Substitutions in a helical minibinder against GrpE

The target was GrpE from Dehalococcoidia, the nucleotide exchange factor of the chaperone DnaK. The sequence used may cover only part of the protein.

Target sequence: MTKDKKRKNPDDKELKNEQPEANESSEADNAEAEVKSEAETYLDNWKRAQADFINYKRRSELEKEDTIKFGNTVLIRELLPVLDDLQRALGSIPQEISDIPWVEGIRLIERKFNKSLESQGVKEIKTEGEAFDPNVHEAVLHVDGADGMVVKELQKGYKLYDRVIRPAMVTVGNGK

Starting binder, 75 residues: SLKKIIKRLKKAYKKLEKAIEKLKKENEGDPDDEHIKKFLKKLEQMAADIKGHIKDLEEFMKLMKKYEKKKKKKH

Co-folded model of the target and the binder:
Amino acid sequence: MTKDKKRKNPDDKELKNEQPEANESSEADNAEAEVKSEAETYLDNWKRAQADFINYKRRSELEKEDTIKFGNTVLIRELLPVLDDLQRALGSIPQEISDIPWVEGIRLIERKFNKSLESQGVKEIKTEGEAFDPNVHEAVLHVDGADGMVVKELQKGYKLYDRVIRPAMVTVGNGK
Amino acid sequence: SLKKIIKRLKKAYKKLEKAIEKLKKENEGDPDDEHIKKFLKKLEQMAADIKGHIKDLEEFMKLMKKYEKKKKKKH
């Protein structure tokens, strides 16, 4: 007899059957079949980070704080190439015109961009005068210079709080 | 070039605005969750900053064009 009670009333079953589900599922399945994932792989990682945060409600309090700190990591990494391009443009300004007021204007923009990242917890990885450290640096080339020391920074690296989100690309001394 | 930088920023801004809207809708069931509020505030700050950077760069491009015109007229 106990199983008959589990079959609660046919009303619940019939309500399920009377749902007009065919329209909704067929439209959703049909309309959005194609996505150009290869062109937007970077942005797809961003979407995944968002979904992870949405599921956060059921996690422990300590895990929630980590998600707040690092949930925007993918977005921050998306902005780093923009900052690189801006810094490259600044580095290509001829010394002869470096004092012109509009050149100072773009330097201010670069500083404001850096400050925006700092407010999110982003810090530059130090390279000048540092010994090579594989935890925060990536050696691209060995060149003449003090053995095991960073000689030149080729691309800035960044940390978000205590995590390396992009290592600094450097050249390292070979001892001569 | 500045045009390439502005284009990249506009793309990031659009994606971020969509993410903020989506997170707000997912949060309607628990609007007092302090962790979600903190994360939304961080994302909204980034969106405001990116929008400001786009505006700054567009104004800078206008100044560059004026400087180029003045340089040509000195000849």
């Amino acid at each position: 007899m106990t199983k008959d009670k589990k079959r609660k009333n046919p009303d619940d079953k019939e309500l399920k059957n009377e749902q007009p589900e065919a329209n909704e599922s067929s439209e959703a399945d049909n309309a959005e079949a194609e996505v150009k994932s290869e062109a937007e792989t970077y942005l797809d990682n961003w979407k995944r980070a968002q979904a992870d945060f949405i599921n956060y409600k059921r996690r422990s309090e300590l895990e929630k704080e980590d998600t707040i700190k690092f949930g925007n990591t993918v977005l921050i990494r998306e902005l780093l190439p923009v900052l690189d391009d801006l810094q490259r443009a600044l580095g290509s300004i001829p010394q002869e015109i470096s004092d012109i007021p509009w050149v100072e204007g773009i330097r201010l923009i670069e500083r404001k961009f850096n400050k925006s990242l700092e407010s999110q917890g982003v810090k530059e990885i130090k390279t000048e005068g540092e010994a090579f450290d594989p935890n925060v640096h990536e050696a691209v080339l060995h060149v003449d210079g003090a053995d095991g020391m960073v000689v030149k920074e080729l691309q800035k690296g960044y940390k978000l709080y205590d995590r390396v989100i992009r290592p600094a690309m450097v050249t390292v001394g070979n001892g001569k | 070039s500045l045009k390439k930088i502005i284009k990249r920023l506009k793309k990031a801004y659009k994606k971020l605005e969509k993410a903020i809207e989506k997170l707000k809708k997912e949060n309607e069931g628990d609007p007092d969750d302090e962790h979600i509020k903190k994360f939304l505030k961080k994302l909204e700050q980034m969106a405001a900053d990116i929008k400001g950077h786009i505006k700054d760069l567009e104004e800078f491009m206008k100044l560059m064009k004026k400087y180029e015109k003045k340089k040509k007229k000195k000849h």

The site was mostly helical. It ran from the target's E61 and I68, past the nonpolar L75, L79, V82 and F113, to W102, I106 and I109, with polar residues such as E78, D85, K112 and S116 alongside. The binder lay against it with two helices. All structures were computed, and each change's effect on binding was a computational prediction, not a measurement. Each mutant was made from, and compared with, the best design so far, called the template.

The first mutant, A12I with L63E, was expected to enhance affinity. On the binder's first helix, A12 had hardly reached the target's E78 and L79, whereas isoleucine packed against both. Position 63, on the second helix, made no lasting contact as either residue. Filling the space at 12 was the likelier cause, though it was not tested alone. Both substitutions entered the template.

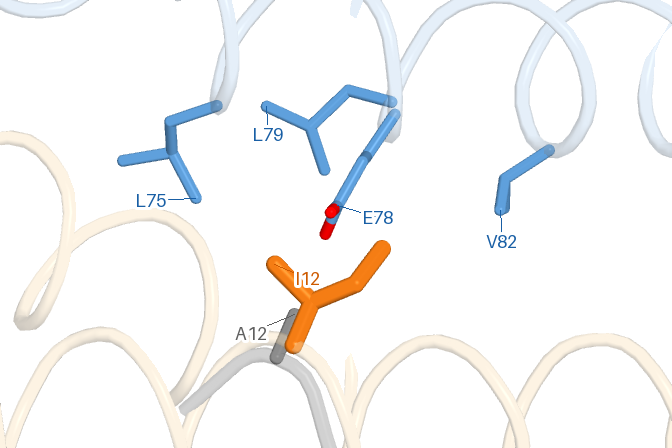
A12I beside the target's L75, E78, L79 and V82, with the old side chain gray, the new one orange and target residues blue. Dashes in these pictures mark polar contacts in a single prediction; the description keeps to bonds found in a majority of the models.

D56T with F60K was strongly disfavored by the calculation. In the template's second helix, D56 had touched the target's I109 and formed a salt bridge with K112, while F60 lay against W102 and I106. The mutant could not be placed reliably, so its contacts were unknown. Removing an ion pair and bringing a charge to a nonpolar patch could each have been costly.

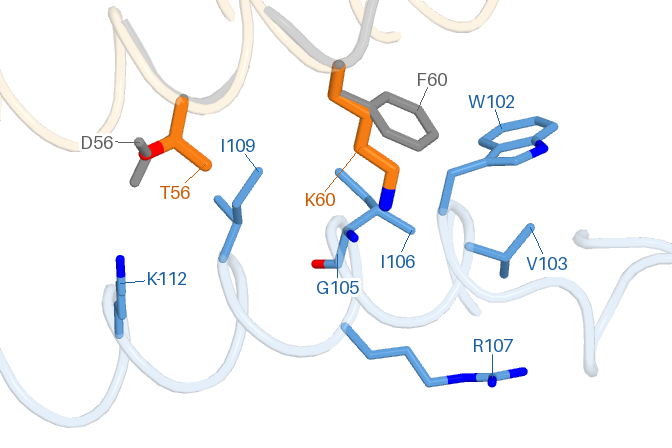
F60K and D56T, laid onto the template's pose, near the target's W102, I106, I109 and K112.

L9I with L57F gave a much poorer predicted binder. Isoleucine at 9 kept the target's V82 but lost F113, while phenylalanine at 57 kept I109 and added L86. Isoleucine branches closer to the backbone than leucine and may have fitted less well, or the ring may have crowded the interface.

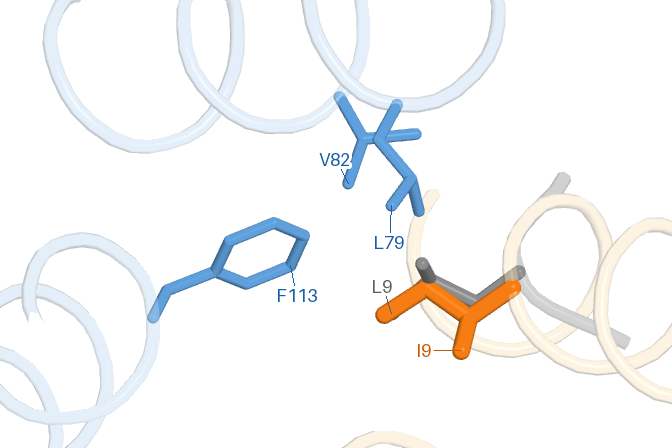
L9I with the target's L79, V82 and F113.

H53L, made alone, was more likely to bind, by the model. The second-helix histidine had packed against the target's K112 and F113 and hydrogen-bonded to S116. Leucine gave up that bond but kept the packing, and elsewhere the binder's R8 reached P81 and its Y67 reached I100. A nonpolar side chain apparently suited the phenyl ring and the lysine's hydrocarbon stem better. L53 was carried forward.

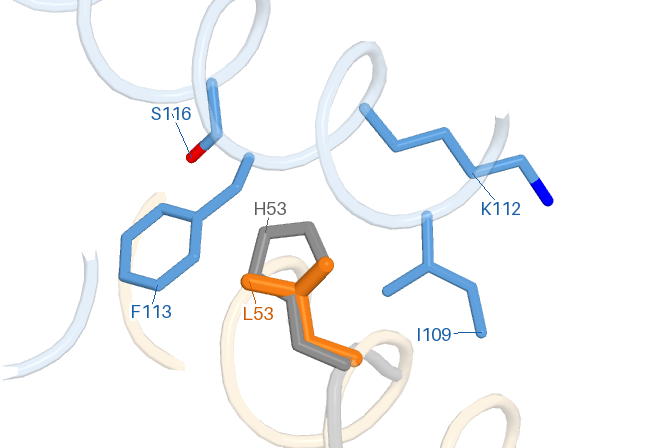
H53L among the target's I109, K112, F113 and S116.

L16E with F60Y was expected to leave affinity about unchanged. Glutamate at 16 still touched the target's L75, and tyrosine at 60 still met W102 and I106. The retained ring and contacts suggested that both substitutions were tolerated, but neither was kept.

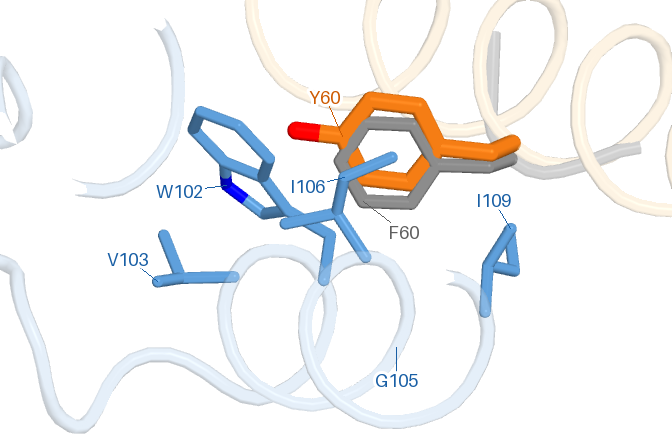
F60Y near the target's W102, I106 and I109.

The mutant carrying I5F and K15A was far less likely to bind, by the model. On the first helix, phenylalanine met the same target residues as I5 had: V82, D85 and L86. Alanine at 15 lost the salt bridge to E78 and only grazed the target's L43, and the binder's R8 left P81. The missing ion pair was a plausible cause, although the bulkier ring may also have contributed.

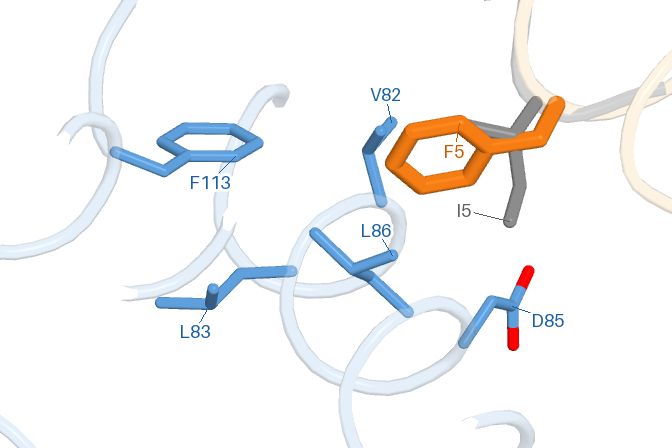
I5F near the target's V82, D85 and L86, with the old binder laid onto the new pose.

The calculation favored F39Y with M46L, both on the second helix. Tyrosine preserved the packing on the target's I68 and G71 and added a hydrogen bond to the G71 backbone, which phenylalanine's ring could not supply. Methionine had touched L75, I76, L79 and Q120, but leucine kept only Q120. The binder's K42 also gained a hydrogen bond to Y161. The new polar contacts may have outweighed the reduced packing, and the pair joined the template.

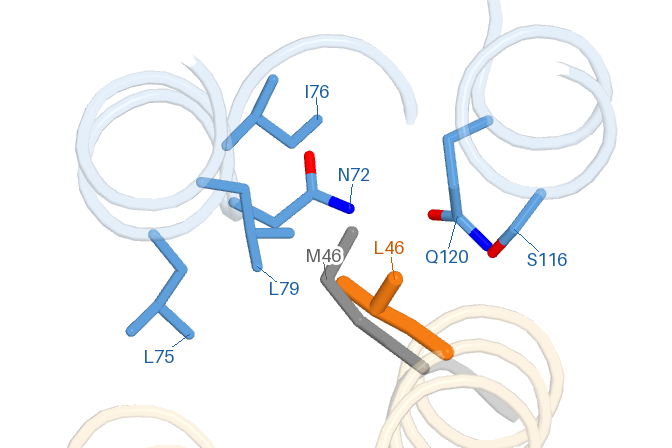
M46L with the target's L75, I76, L79 and Q120.

D49E was expected to reduce affinity. Both acids packed against the target's S116 and hydrogen-bonded to it, so the contacts did not explain the result. Possibly the longer, more flexible glutamate paid more to hold the same bond.

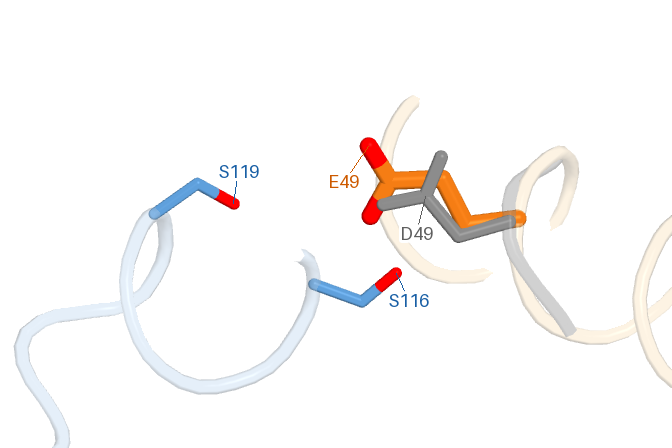
D49E beside the target's S116 and S119.

Combining I5A with Y67K produced a far poorer predicted binder. Alanine only brushed the target's V82, where isoleucine had covered V82, D85 and L86. Lysine at 67 kept W102 but lost I100. The binder's L9 and L53 also lost F113 and K112, respectively. New polar contacts, from the binder's K38 to E65 and Y39 to N72, apparently could not offset the thinner packing.

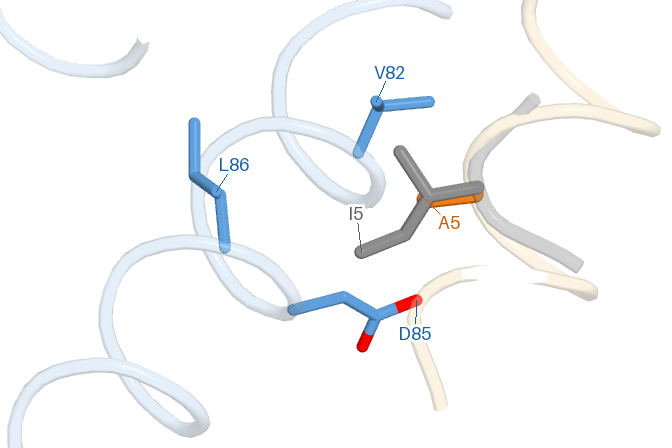
I5A facing the target's V82, D85 and L86.

R8N with K15E was disfavored by the calculation. The template's R8 had packed on the target's V82 and paired with D85, while K15 had packed on L75 and paired with E78. Asparagine scarcely reached V82, and glutamate put a negative charge close to E78. The first helix seemed to benefit from long, basic side chains along this acidic edge.

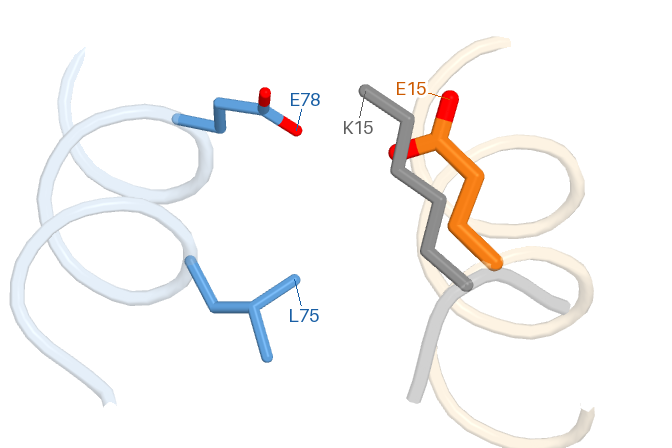
K15E near the target's L75 and E78.

Y39I with L46F was less likely to bind, by the model. Isoleucine held the target's I68 but lost both the packing and the hydrogen bond at G71. Phenylalanine reached I76, L79 and L117 as well as Q120. Meanwhile the binder's H35 and K42 gained packing on T67 and Q120, but its H35 lost the bond to E61 and its I50 left L79. The ring may have displaced its neighbors, or losing the tyrosine may have dominated.

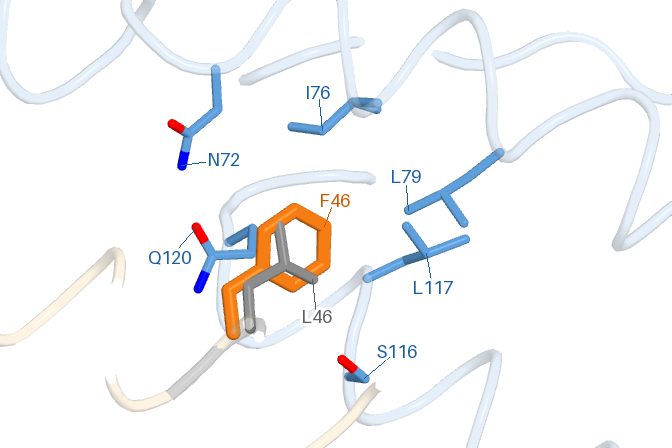
L46F among the target's I76, L79, L117 and Q120.

L46V with L57I was expected to reduce affinity sharply. Valine touched the target's L75 and Q120, and isoleucine kept I109. Elsewhere the binder's E26 reached I54 and its Y39 reached Q50 and F53 of the target, while its K42 lost a backbone bond to Q120 and its L53 left K112. These shifts hardly explained so large a drop. Both new residues were beta-branched, which helices accommodate less readily than leucine.

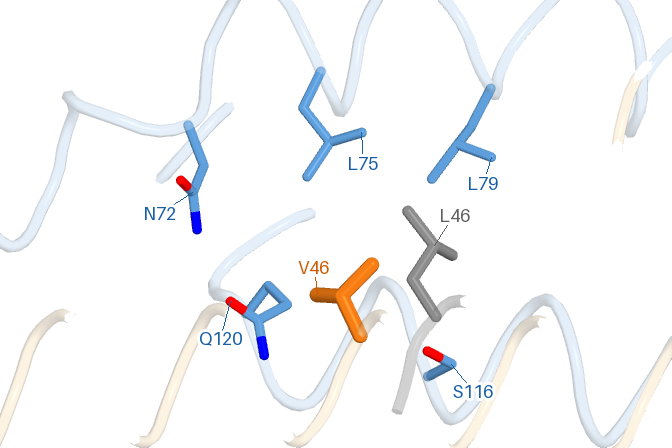
L46V near the target's L75, L79 and Q120.

The calculation strongly disfavored L53Q with Y67F. Glutamine stayed on the target's F113 but lost K112, and phenylalanine made no lasting contact where tyrosine had met I100 and W102. The result fitted the earlier preference for leucine over polar histidine at 53, though the loss at 67 could have shared the blame.

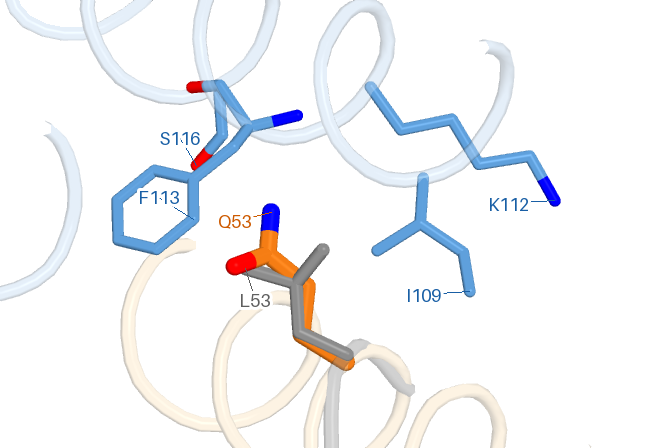
L53Q with the target's I109, K112, F113 and S116.

I12A with Y67K was a much poorer predicted binder. Restoring alanine removed the packing on the target's E78 and left only a glancing contact with L79. Lysine at 67 this time held neither I100 nor W102, and the binder's K42 lost its bond to the I68 backbone. This agreed with a need for bulk at 12, but Y67K had also appeared in an earlier disfavored pair.

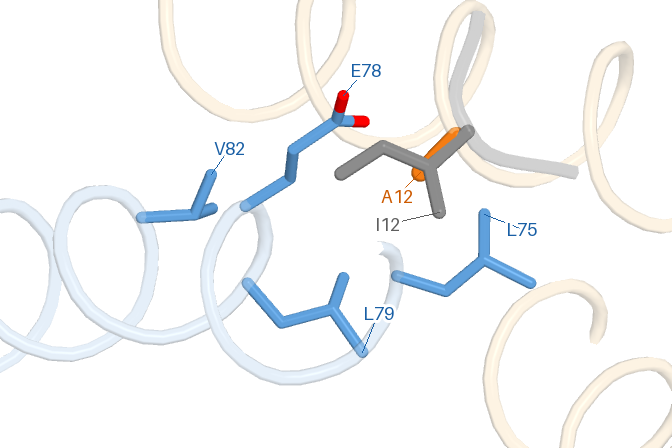
I12A beside the target's L75, E78, L79 and V82.

L16T with A19Q, both on the first helix, was expected to enhance affinity. Threonine touched the target's L75, as leucine had. Alanine at 19 had made no lasting contact, while glutamine just reached G71 and L75, and the binder's L46 gained packing on L75. A small rearrangement around that target leucine may have helped, but the contacts explained little. Both substitutions were adopted.

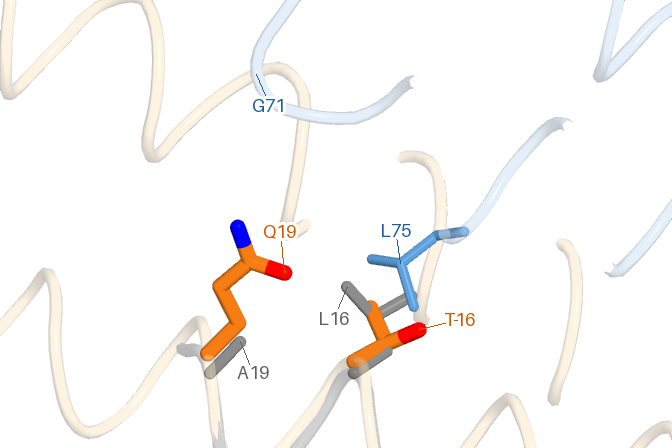
L16T and A19Q near the target's G71 and L75.

I50L with Y67W was about as likely to bind as the template, by the model. Leucine packed on the target's L79 just as isoleucine had. Tyrosine only skimmed W102 in this template, whereas tryptophan packed on I100 and W102, and the binder's L43 reached N72. The added contact brought no evident benefit, and the template stayed.

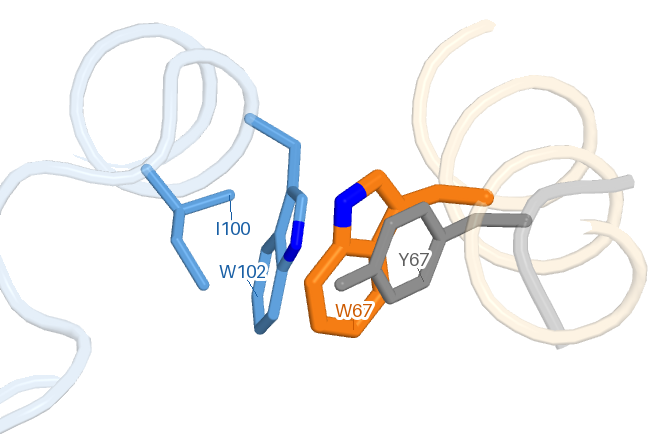
Y67W with the target's I100 and W102.

The best design overall carried A12I, L16T, A19Q, F39Y, M46L, H53L and L63E. It was a far better predicted binder than the starting design, and its interface was modelled with confidence.

Final binder: SLKKIIKRLKKIYKKTEKQIEKLKKENEGDPDDEHIKKYLKKLEQLAADIKGLIKDLEEFMKEMKKYEKKKKKKH

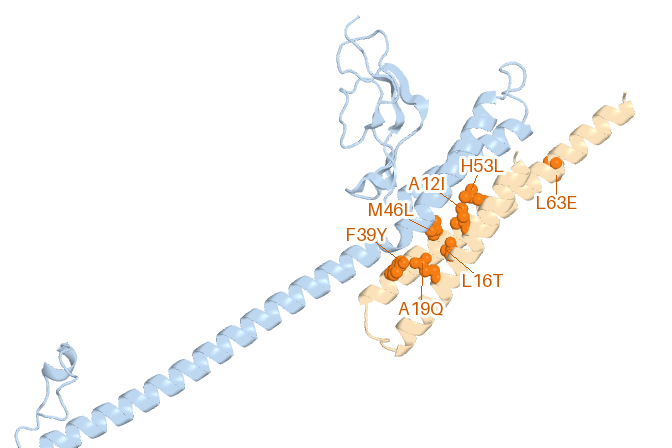
The final complex, with the target pale blue, the binder pale orange and the side chains that differ from the start as orange spheres.

Against this target, the predictions favored a well-fitted nonpolar strip. On the first helix, the binder's I5, L9 and I12 covered the target's L86, V82, F113 and L79. On the second, leucines at 46, 53 and 57 and an aliphatic residue at 50 continued the strip, with an aromatic ring at 60 against W102 and I106. The clearest evidence was for leucine over histidine at 53, since most other substitutions came in pairs.

Around that strip, the favored designs had basic residues at 8 and 15 facing the target's D85 and E78, aspartates at 49 and 56 for S116 and K112, and tyrosine at 39 for the G71 backbone. Position 16 accepted polar side chains, and 67 accepted tyrosine or tryptophan. The calculation disfavored glutamate at 49, along with mutants containing alanine at 5 or 12, lysine at 60 or 67, an acid facing E78, or phenylalanine or a beta-branched residue at 46 or 57. Larger side chains and extra contacts did not in themselves make a better predicted binder.